Student: A cysteine, the only one in the target, sits in a helix at the binding site. What are we working with?

Tutor: The target is a TetR family transcriptional regulator from Junduvirus, possibly just one domain, and the binder is a nanobody. All structures and effects here come from comparing computed models, and none is measured.

Student: So these are the sequences, each numbered sequentially, without an antibody scheme.

Target: MTPVSYTNLNKLLLIRDIQDIAKTYINDDRSCRWIWKNKIADVYHIGYVTFMNYISVPSINAKIDEAIAKRESLNTKFKY

Starting nanobody: QVQLVESGGGLVQAGGSLRLSCAASGNILGYQVWGWYRQTPGSQRELVATIGSSDFNKAGNTNYVDSVKGRFTISGDNAKNTVYLQMSSLKPEDTAVYYCNLLVFDRRSGWLESYWGQGTQVTVSS

Predicted complex (target, then binder):
Amino acid sequence: MTPVSYTNLNKLLLIRDIQDIAKTYINDDRSCRWIWKNKIADVYHIGYVTFMNYISVPSINAKIDEAIAKRESLNTKFKY
Amino acid sequence: QVQLVESGGGLVQAGGSLRLSCAASGNILGYQVWGWYRQTPGSQRELVATIGSSDFNKAGNTNYVDSVKGRFTISGDNAKNTVYLQMSSLKPEDTAVYYCNLLVFDRRSGWLESYWGQGTQVTVSS
Repeated sequence: MTPVSYTNLNKLLLIRDIQDIAKTYINDDRSCRWIWKNKIADVYHIGYVTFMNYISVPSINAKIDEAIAKRESLNTKFKY
Repeated sequence: QVQLVESGGGLVQAGGSLRLSCAASGNILGYQVWGWYRQTPGSQRELVATIGSSDFNKAGNTNYVDSVKGRFTISGDNAKNTVYLQMSSLKPEDTAVYYCNLLVFDRRSGWLESYWGQGTQVTVSS
């Protein structure tokens, strides 16, 4: 299993933010491509393929929780 | 809980055709986006094609990556909870494991659910 890094947690949080935007705007009249073009591309500077890869990540909250738990295990001696 | 089963992969000569199928089991409530992705060893899973589900017959609900445009066609059959990828003019670089993805946007809960199949191997020989 590849170790979870702090950068990996930041990416998971970014992915969740992007999934939340998709959930907010998706409907019969607003496609994933519309959401990407109008809400994502100029803000996050990612392409359509990357956007679709991010919103297809399953169980994002569970992945974030796992990454936080791993970081806290590593950070016990670095608490401020 | 939704389960996806892909089928239709196999070995085919360059220039040949294959049709992949992805069938969903279970009750799907919400707006649906289906996608085909592919993956070669050592690489990330990459998007191939998507179709929005509000009306599989509407023009403009499909999207393709440039490398497959004009050669691959994604379509759906609402009655069978199934989407297809018709692959034509196959090239050796199309060799990969192909995965089906289903995104369900549950409007009542506001949840996004993402389901993946186990994959089906497509091998295109030169």

Every mutation is in the nanobody, and the parent is the best design so far. What happens with Leu103Phe and Phe105Met? In CDR3, Leu103 rests on target Ile55 and Ser56, and Phe105 on target Ala22, Lys23 and Ile26.

Tutor: The variant ranks far worse, with no reliable pose. Both replacements are hydrophobic, so shape probably matters here.

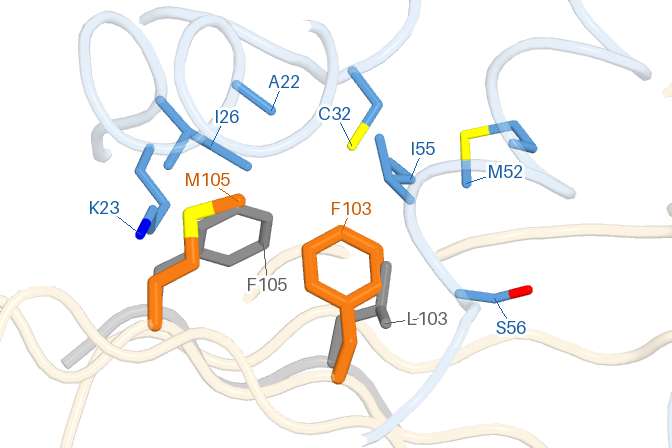
Leu103Phe and Phe105Met near target Ile26 and Ile55, with old side chains gray, new ones orange and target residues blue. Each close-up shows one of several predicted models, with close polar atoms joined by dashes; the discussion ignores those that don't recur across predictions.

Student: What about Gly52Glu in CDR2 and Ser109Gly in CDR3? Neither original residue has a lasting target contact.

Tutor: The modelled interface improves, and this becomes the parent. Glu52 lies against target Ser31 and Cys32 and hydrogen-bonds to the cysteine's backbone, while Gly109 adds no contact. The new polar anchor is the likelier cause, though the two mutations are not separated.

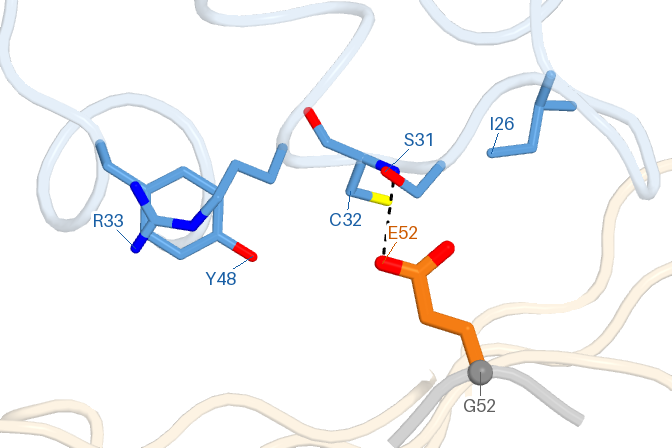
Gly52Glu beside target Ser31, Cys32 and Arg33.

Student: Val33 in CDR1 and Glu52 both touch target Cys32. How do Val33Arg and Glu52Tyr fare?

Tutor: Predicted binding is much weaker, and the model cannot place the binder with confidence. Two long side chains may crowd the cysteine.

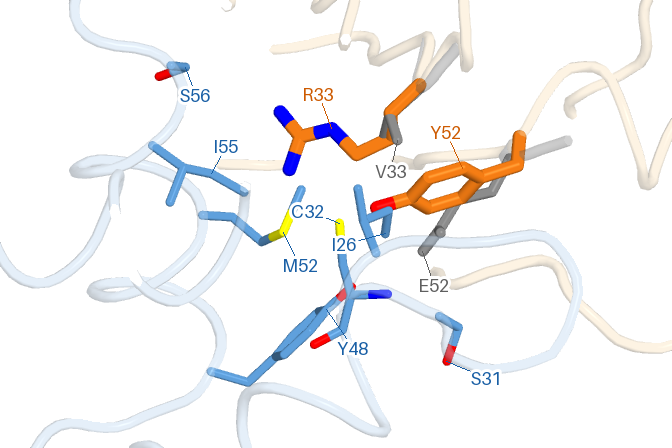
Val33Arg and Glu52Tyr, laid onto the parent's pose, near target Ser31 and Cys32.

Student: And Thr50Phe with Gly109His? Thr50 in CDR2 grazes target Tyr48 and Met52, while Gly109 has no steady partner.

Tutor: The predicted effect is strongly negative. Phe50 packs against both target residues and His109 finds nothing, but binder Val33 loses target Cys32, and binder Trp116 loses its packing on target Ser56. The ring may wedge the surfaces apart.

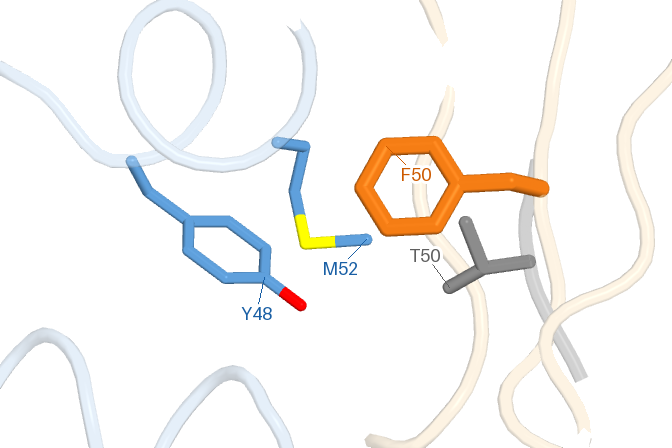
Thr50Phe beside target Tyr48 and Met52.

Student: Take Glu52Leu and Leu112Ile. Glu52 bonds to target Cys32, and Leu112 in CDR3 contacts target Gln19, Lys23 and Ile55.

Tutor: This ranks far worse and yields no dependable pose. Leucine cannot make the glutamate's hydrogen bond, and isoleucine's earlier branch may fit poorly.

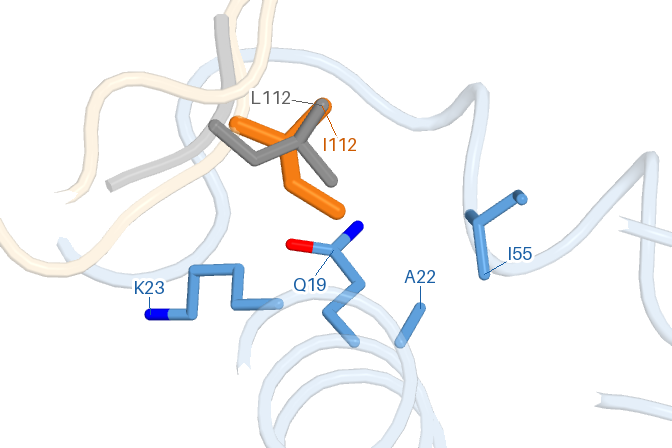
Leu112Ile near target Gln19, Lys23 and Ile55.

Student: What of Phe105Ile and Ser114Gly? Phe105 covers target Ala22, Lys23 and Ile26. Ser114 in CDR3 touches target Ser56 and Pro58, bonding to the serine's backbone.

Tutor: The modelled interface deteriorates sharply. Ile105 keeps only target Ile26, and Gly114 holds nothing. New framework contacts with target Pro3 and Val4 apparently cannot repay the lost packing and hydrogen bond.

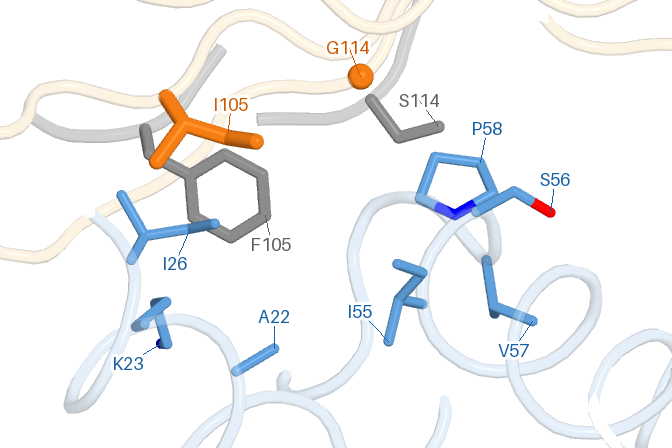
Phe105Ile and Ser114Gly with target Ile26, Ser56 and Pro58.

Student: Suppose Glu52Leu, at the contact with target Ser31 and Cys32, comes with Gly109Asp, where nothing steadily touches.

Tutor: The pair is predicted to impair binding severely, leaving the pose uncertain. Losing the bond to target Cys32 is plausibly costly, though Asp109 may contribute.

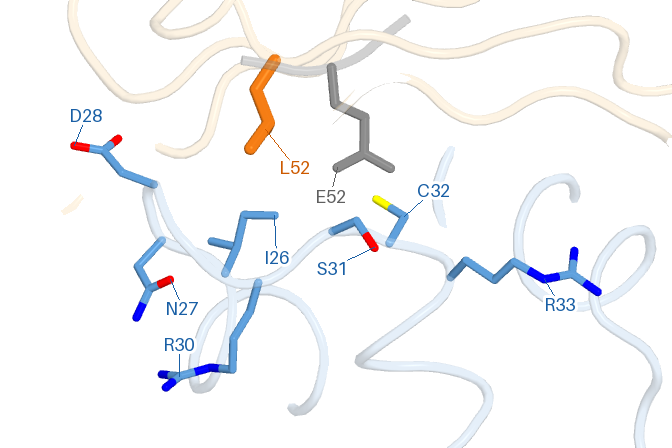
Glu52Leu near target Ser31, Cys32 and Arg33.

Student: How about Phe105Tyr and Ser114Trp, whose original residues meet target Ala22, Lys23 and Ile26, and target Ser56 and Pro58, respectively?

Tutor: Predicted binding is far weaker, with no settled pose. Tyrosine brings a hydroxyl to a largely nonpolar contact, and tryptophan may be too big for the serine's place.

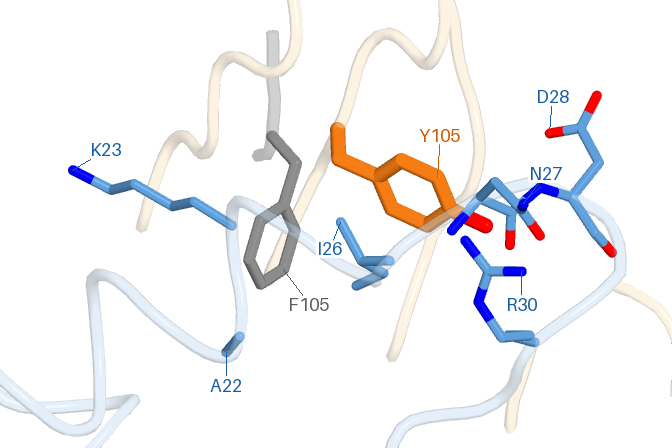
Phe105Tyr near target Ala22, Lys23 and Ile26.

Student: And Glu52Tyr with Leu112Ile? That alters the contacts at target Cys32 and at target Gln19, Lys23 and Ile55.

Tutor: It ranks far below the parent, and no trustworthy pose emerges. Tyrosine can hydrogen-bond, but its rigid ring may misplace the polar group. Either mutation could be responsible.

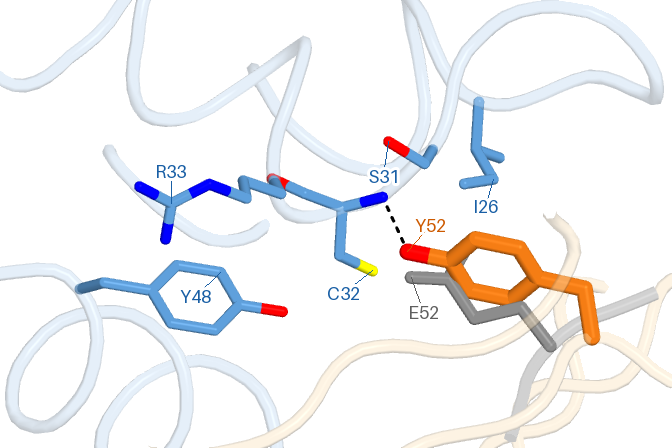
Glu52Tyr beside target Ser31, Cys32 and Arg33.

Student: What do Glu52Thr and Ser54Thr do in CDR2? Glu52 reaches target Ser31 and Cys32, and Ser54 just brushes target Asp28.

Tutor: Their predicted effect is negative. Neither threonine keeps a steady contact, although binder Arg107 gains target Asn27. Thr52 is probably too short to reach the cysteine's backbone.

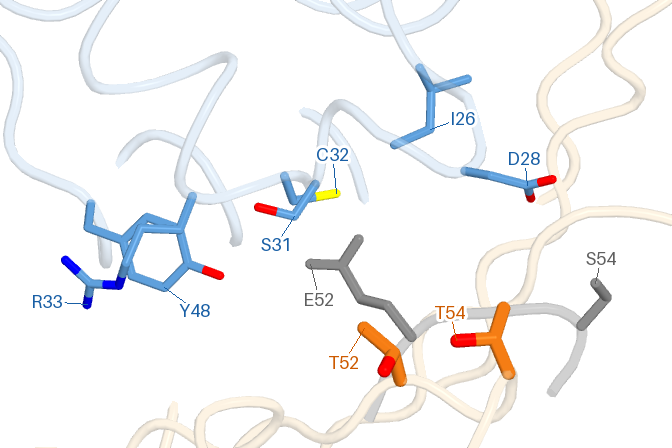
Glu52Thr and Ser54Thr near target Asp28, Ser31 and Cys32.

Student: Consider Tyr31Glu and Phe105Trp. Tyr31 in CDR1 lies along target Ile26, Asn27 and Asp28, and Phe105 shares that isoleucine.

Tutor: The modelled interface deteriorates greatly. Glu31 sits near target Asp28, where like charges probably repel. Trp105 keeps target Ile26 but trades Ala22 and Lys23 for Cys32 and Ile35, and binder Leu112 loses target Gln19.

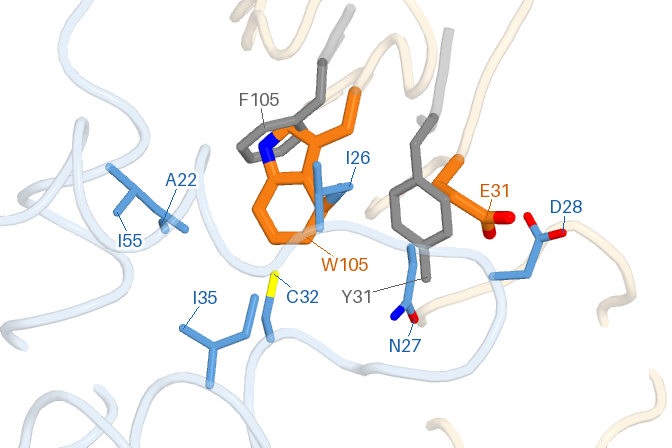
Tyr31Glu and Phe105Trp with target Ile26, Asp28 and Cys32.

Student: What about Ser54Lys, at the faint contact with target Asp28, and Leu112Trp, at target Gln19, Lys23 and Ile55?

Tutor: Predicted binding is weaker. Lys54 forms no steady contact despite the nearby acid. Trp112 packs on target Ala22, Lys23 and Ile55 and bonds to the isoleucine's backbone, but binder Phe105 loses that alanine. The two rings may compete for space.

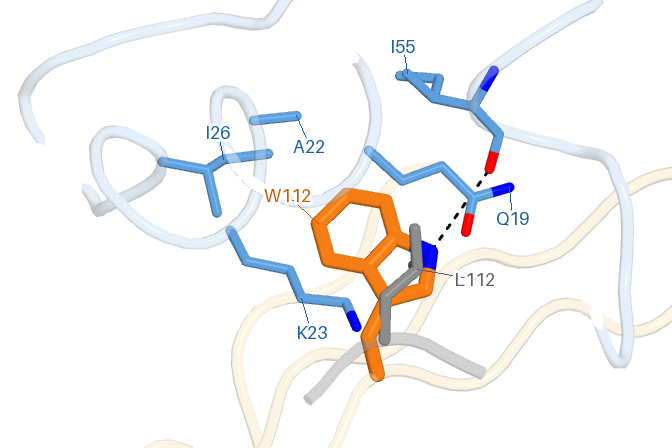
Leu112Trp among target Ala22, Lys23 and Ile55.

Student: And Tyr31Trp with Leu112Gln? The tyrosine covers target Ile26 through Asp28, and the leucine target Gln19, Lys23 and Ile55.

Tutor: The variant ranks much worse. Trp31 keeps the same partners, while Gln112 exchanges packing on target Ile55 for a bond to its backbone. The framework also picks up target Pro3 and Val4. Lost nonpolar contact may matter, but hardly explains so large a drop.

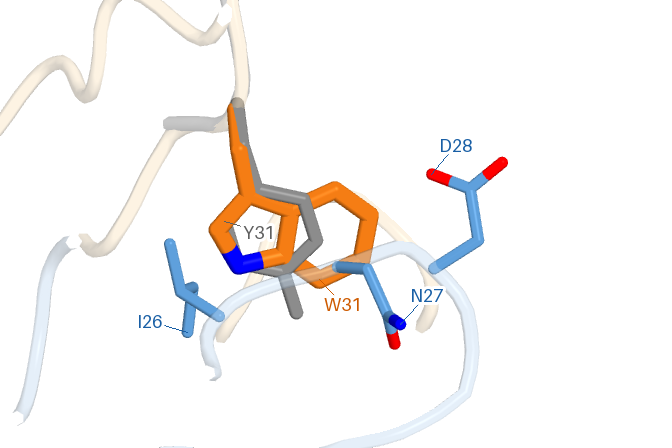
Tyr31Trp beside target Ile26, Asn27 and Asp28.

Student: How does Glu52Leu, facing target Cys32, combine with Phe105Trp, facing target Ala22, Lys23 and Ile26?

Tutor: The predicted effect is strongly negative, and the binder's placement is unreliable. A lost hydrogen bond and an oversized ring could each contribute.

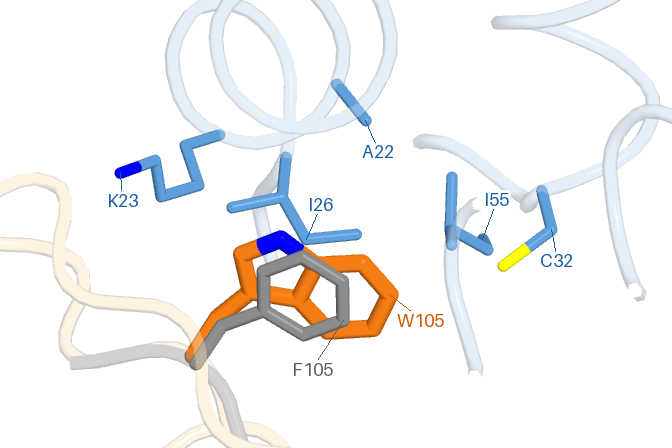
Phe105Trp near target Ala22, Lys23 and Ile26.

Student: What about Asp55Asn in CDR2 and Gly110Asn in CDR3? Asp55 has no steady contact, and Gly110 only skims target Lys23 in this parent.

Tutor: They are predicted to improve binding, and both join Glu52 and Gly109 in the new parent. Asn55 remains without a partner and Asn110 still skims the lysine, so contacts do not explain the gain. Loop shape or the removal of a negative charge might.

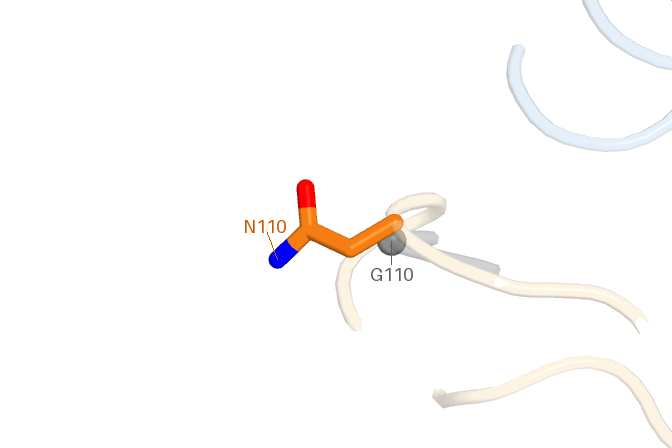
Gly110Asn, with no target residue close enough to be drawn.

Student: Take Glu52Gln and Leu112Tyr. Glu52 still holds target Ser31 and Cys32, while Leu112 now touches target Gln19 and Lys23.

Tutor: This ranks worse. Gln52 touches target Ser31 and bonds to the backbones of Asn27 and Cys32. Tyr112 bonds to target Gln19 and the backbones of Ile55 and Val57. Those bonds may not repay the cost of shedding water, or the lost packing on target Lys23 and Cys32.

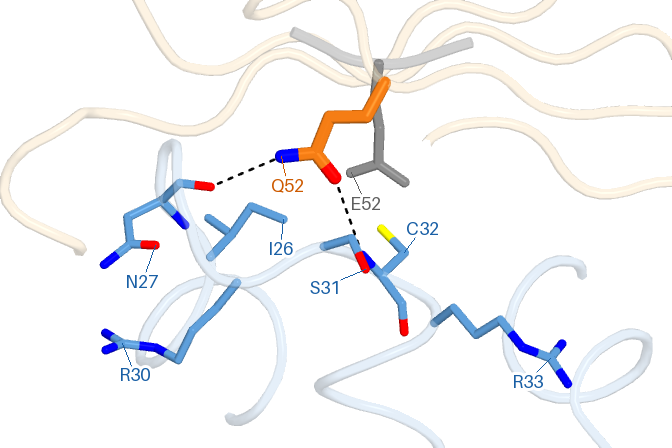
Glu52Gln near target Asn27, Ser31 and Cys32.

Student: And Leu103Asp with Gly109Arg? Leu103 packs against target Ile55 and Ser56, and Gly109 now grazes target Lys23.

Tutor: Predicted binding is much weaker. Asp103 scarcely reaches target Ser56, and Arg109 has no steady partner. The pose shifts, with binder Tyr31 sliding toward target Cys32 and binder Val33 moving to target Met52. A charge probably suits the surface of target Ile55 poorly.

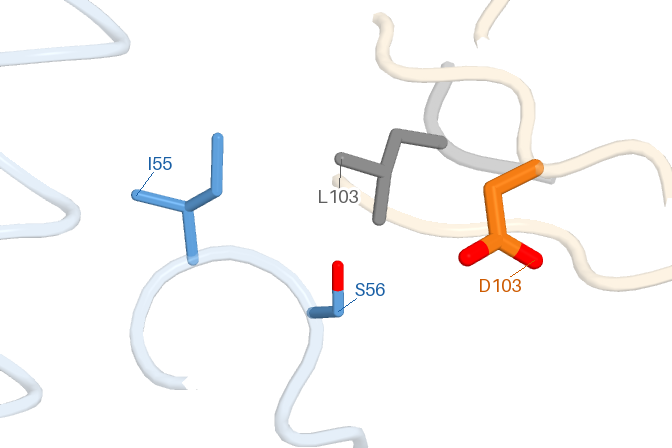
Leu103Asp beside target Ile55 and Ser56.

Student: What of Tyr31Asn, along target Ile26 through Asp28, and Gly109Asn, at the edge of target Lys23?

Tutor: The modelled interface deteriorates. Asn31 hydrogen-bonds to target Asp28 but gives up the ring's packing, and Asn109 makes no steady contact. Binder Phe105 gains target Cys32, yet broad aromatic coverage may be worth more.

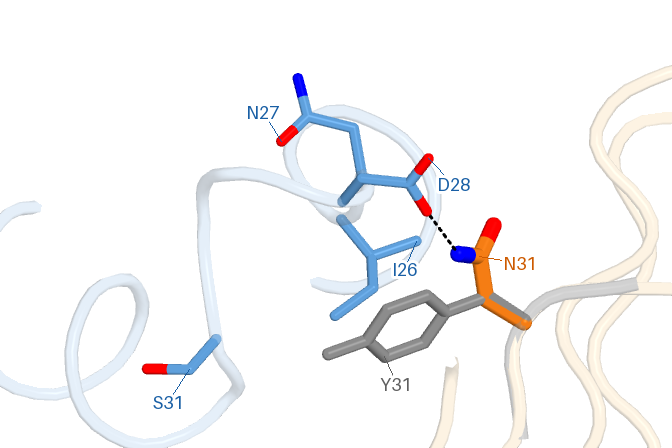
Tyr31Asn near target Ile26, Asn27 and Asp28.

Student: Which design is best overall?

Tutor: The one carrying Gly52Glu, Asp55Asn, Ser109Gly and Gly110Asn. It ranks far better than the start, and its predicted interface is confident.

Final nanobody: QVQLVESGGGLVQAGGSLRLSCAASGNILGYQVWGWYRQTPGSQRELVATIESSNFNKAGNTNYVDSVKGRFTISGDNAKNTVYLQMSSLKPEDTAVYYCNLLVFDRRGNWLESYWGQGTQVTVSS

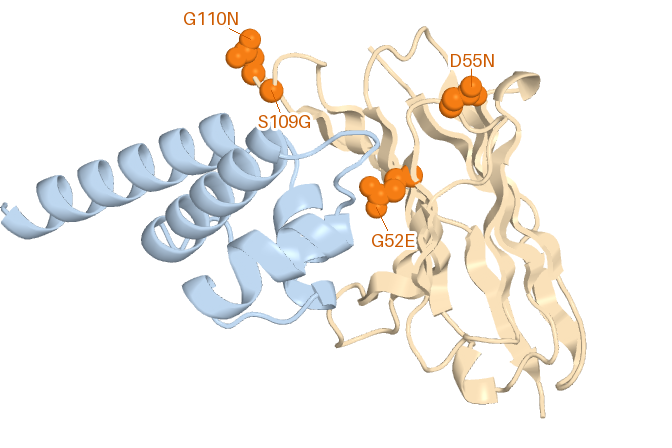
The whole final complex, with the target pale blue, the binder pale orange and the side chains that differ from the start as orange spheres.

Student: So what does this target want from a binder?

Tutor: With mutations always paired, single preferences remain inferences. The predictions favor a long polar side chain, Glu52, reaching the backbone of target Cys32, with compact Val33 alongside. They favor aromatic Tyr31 and Phe105 around target Ile26, hydrophobic Leu103 on target Ile55, and Leu112 on target Gln19 and Lys23. Small polar Ser54 and Ser114 bond to target Asp28 and Ser56, respectively.

The framework also carries the modelled interface. Its Leu47 packs on target Tyr48, Val49 and Met52, while its Tyr37, Asn63 and Trp116 hydrogen-bond to target Met52, Arg33 and Ser56, in that order.

The predictions argue against an acid beside target Asp28, a charge against target Ile55, extra bulk at binder positions 50, 105, 112 and 114, and trading established packing for more hydrogen bonds.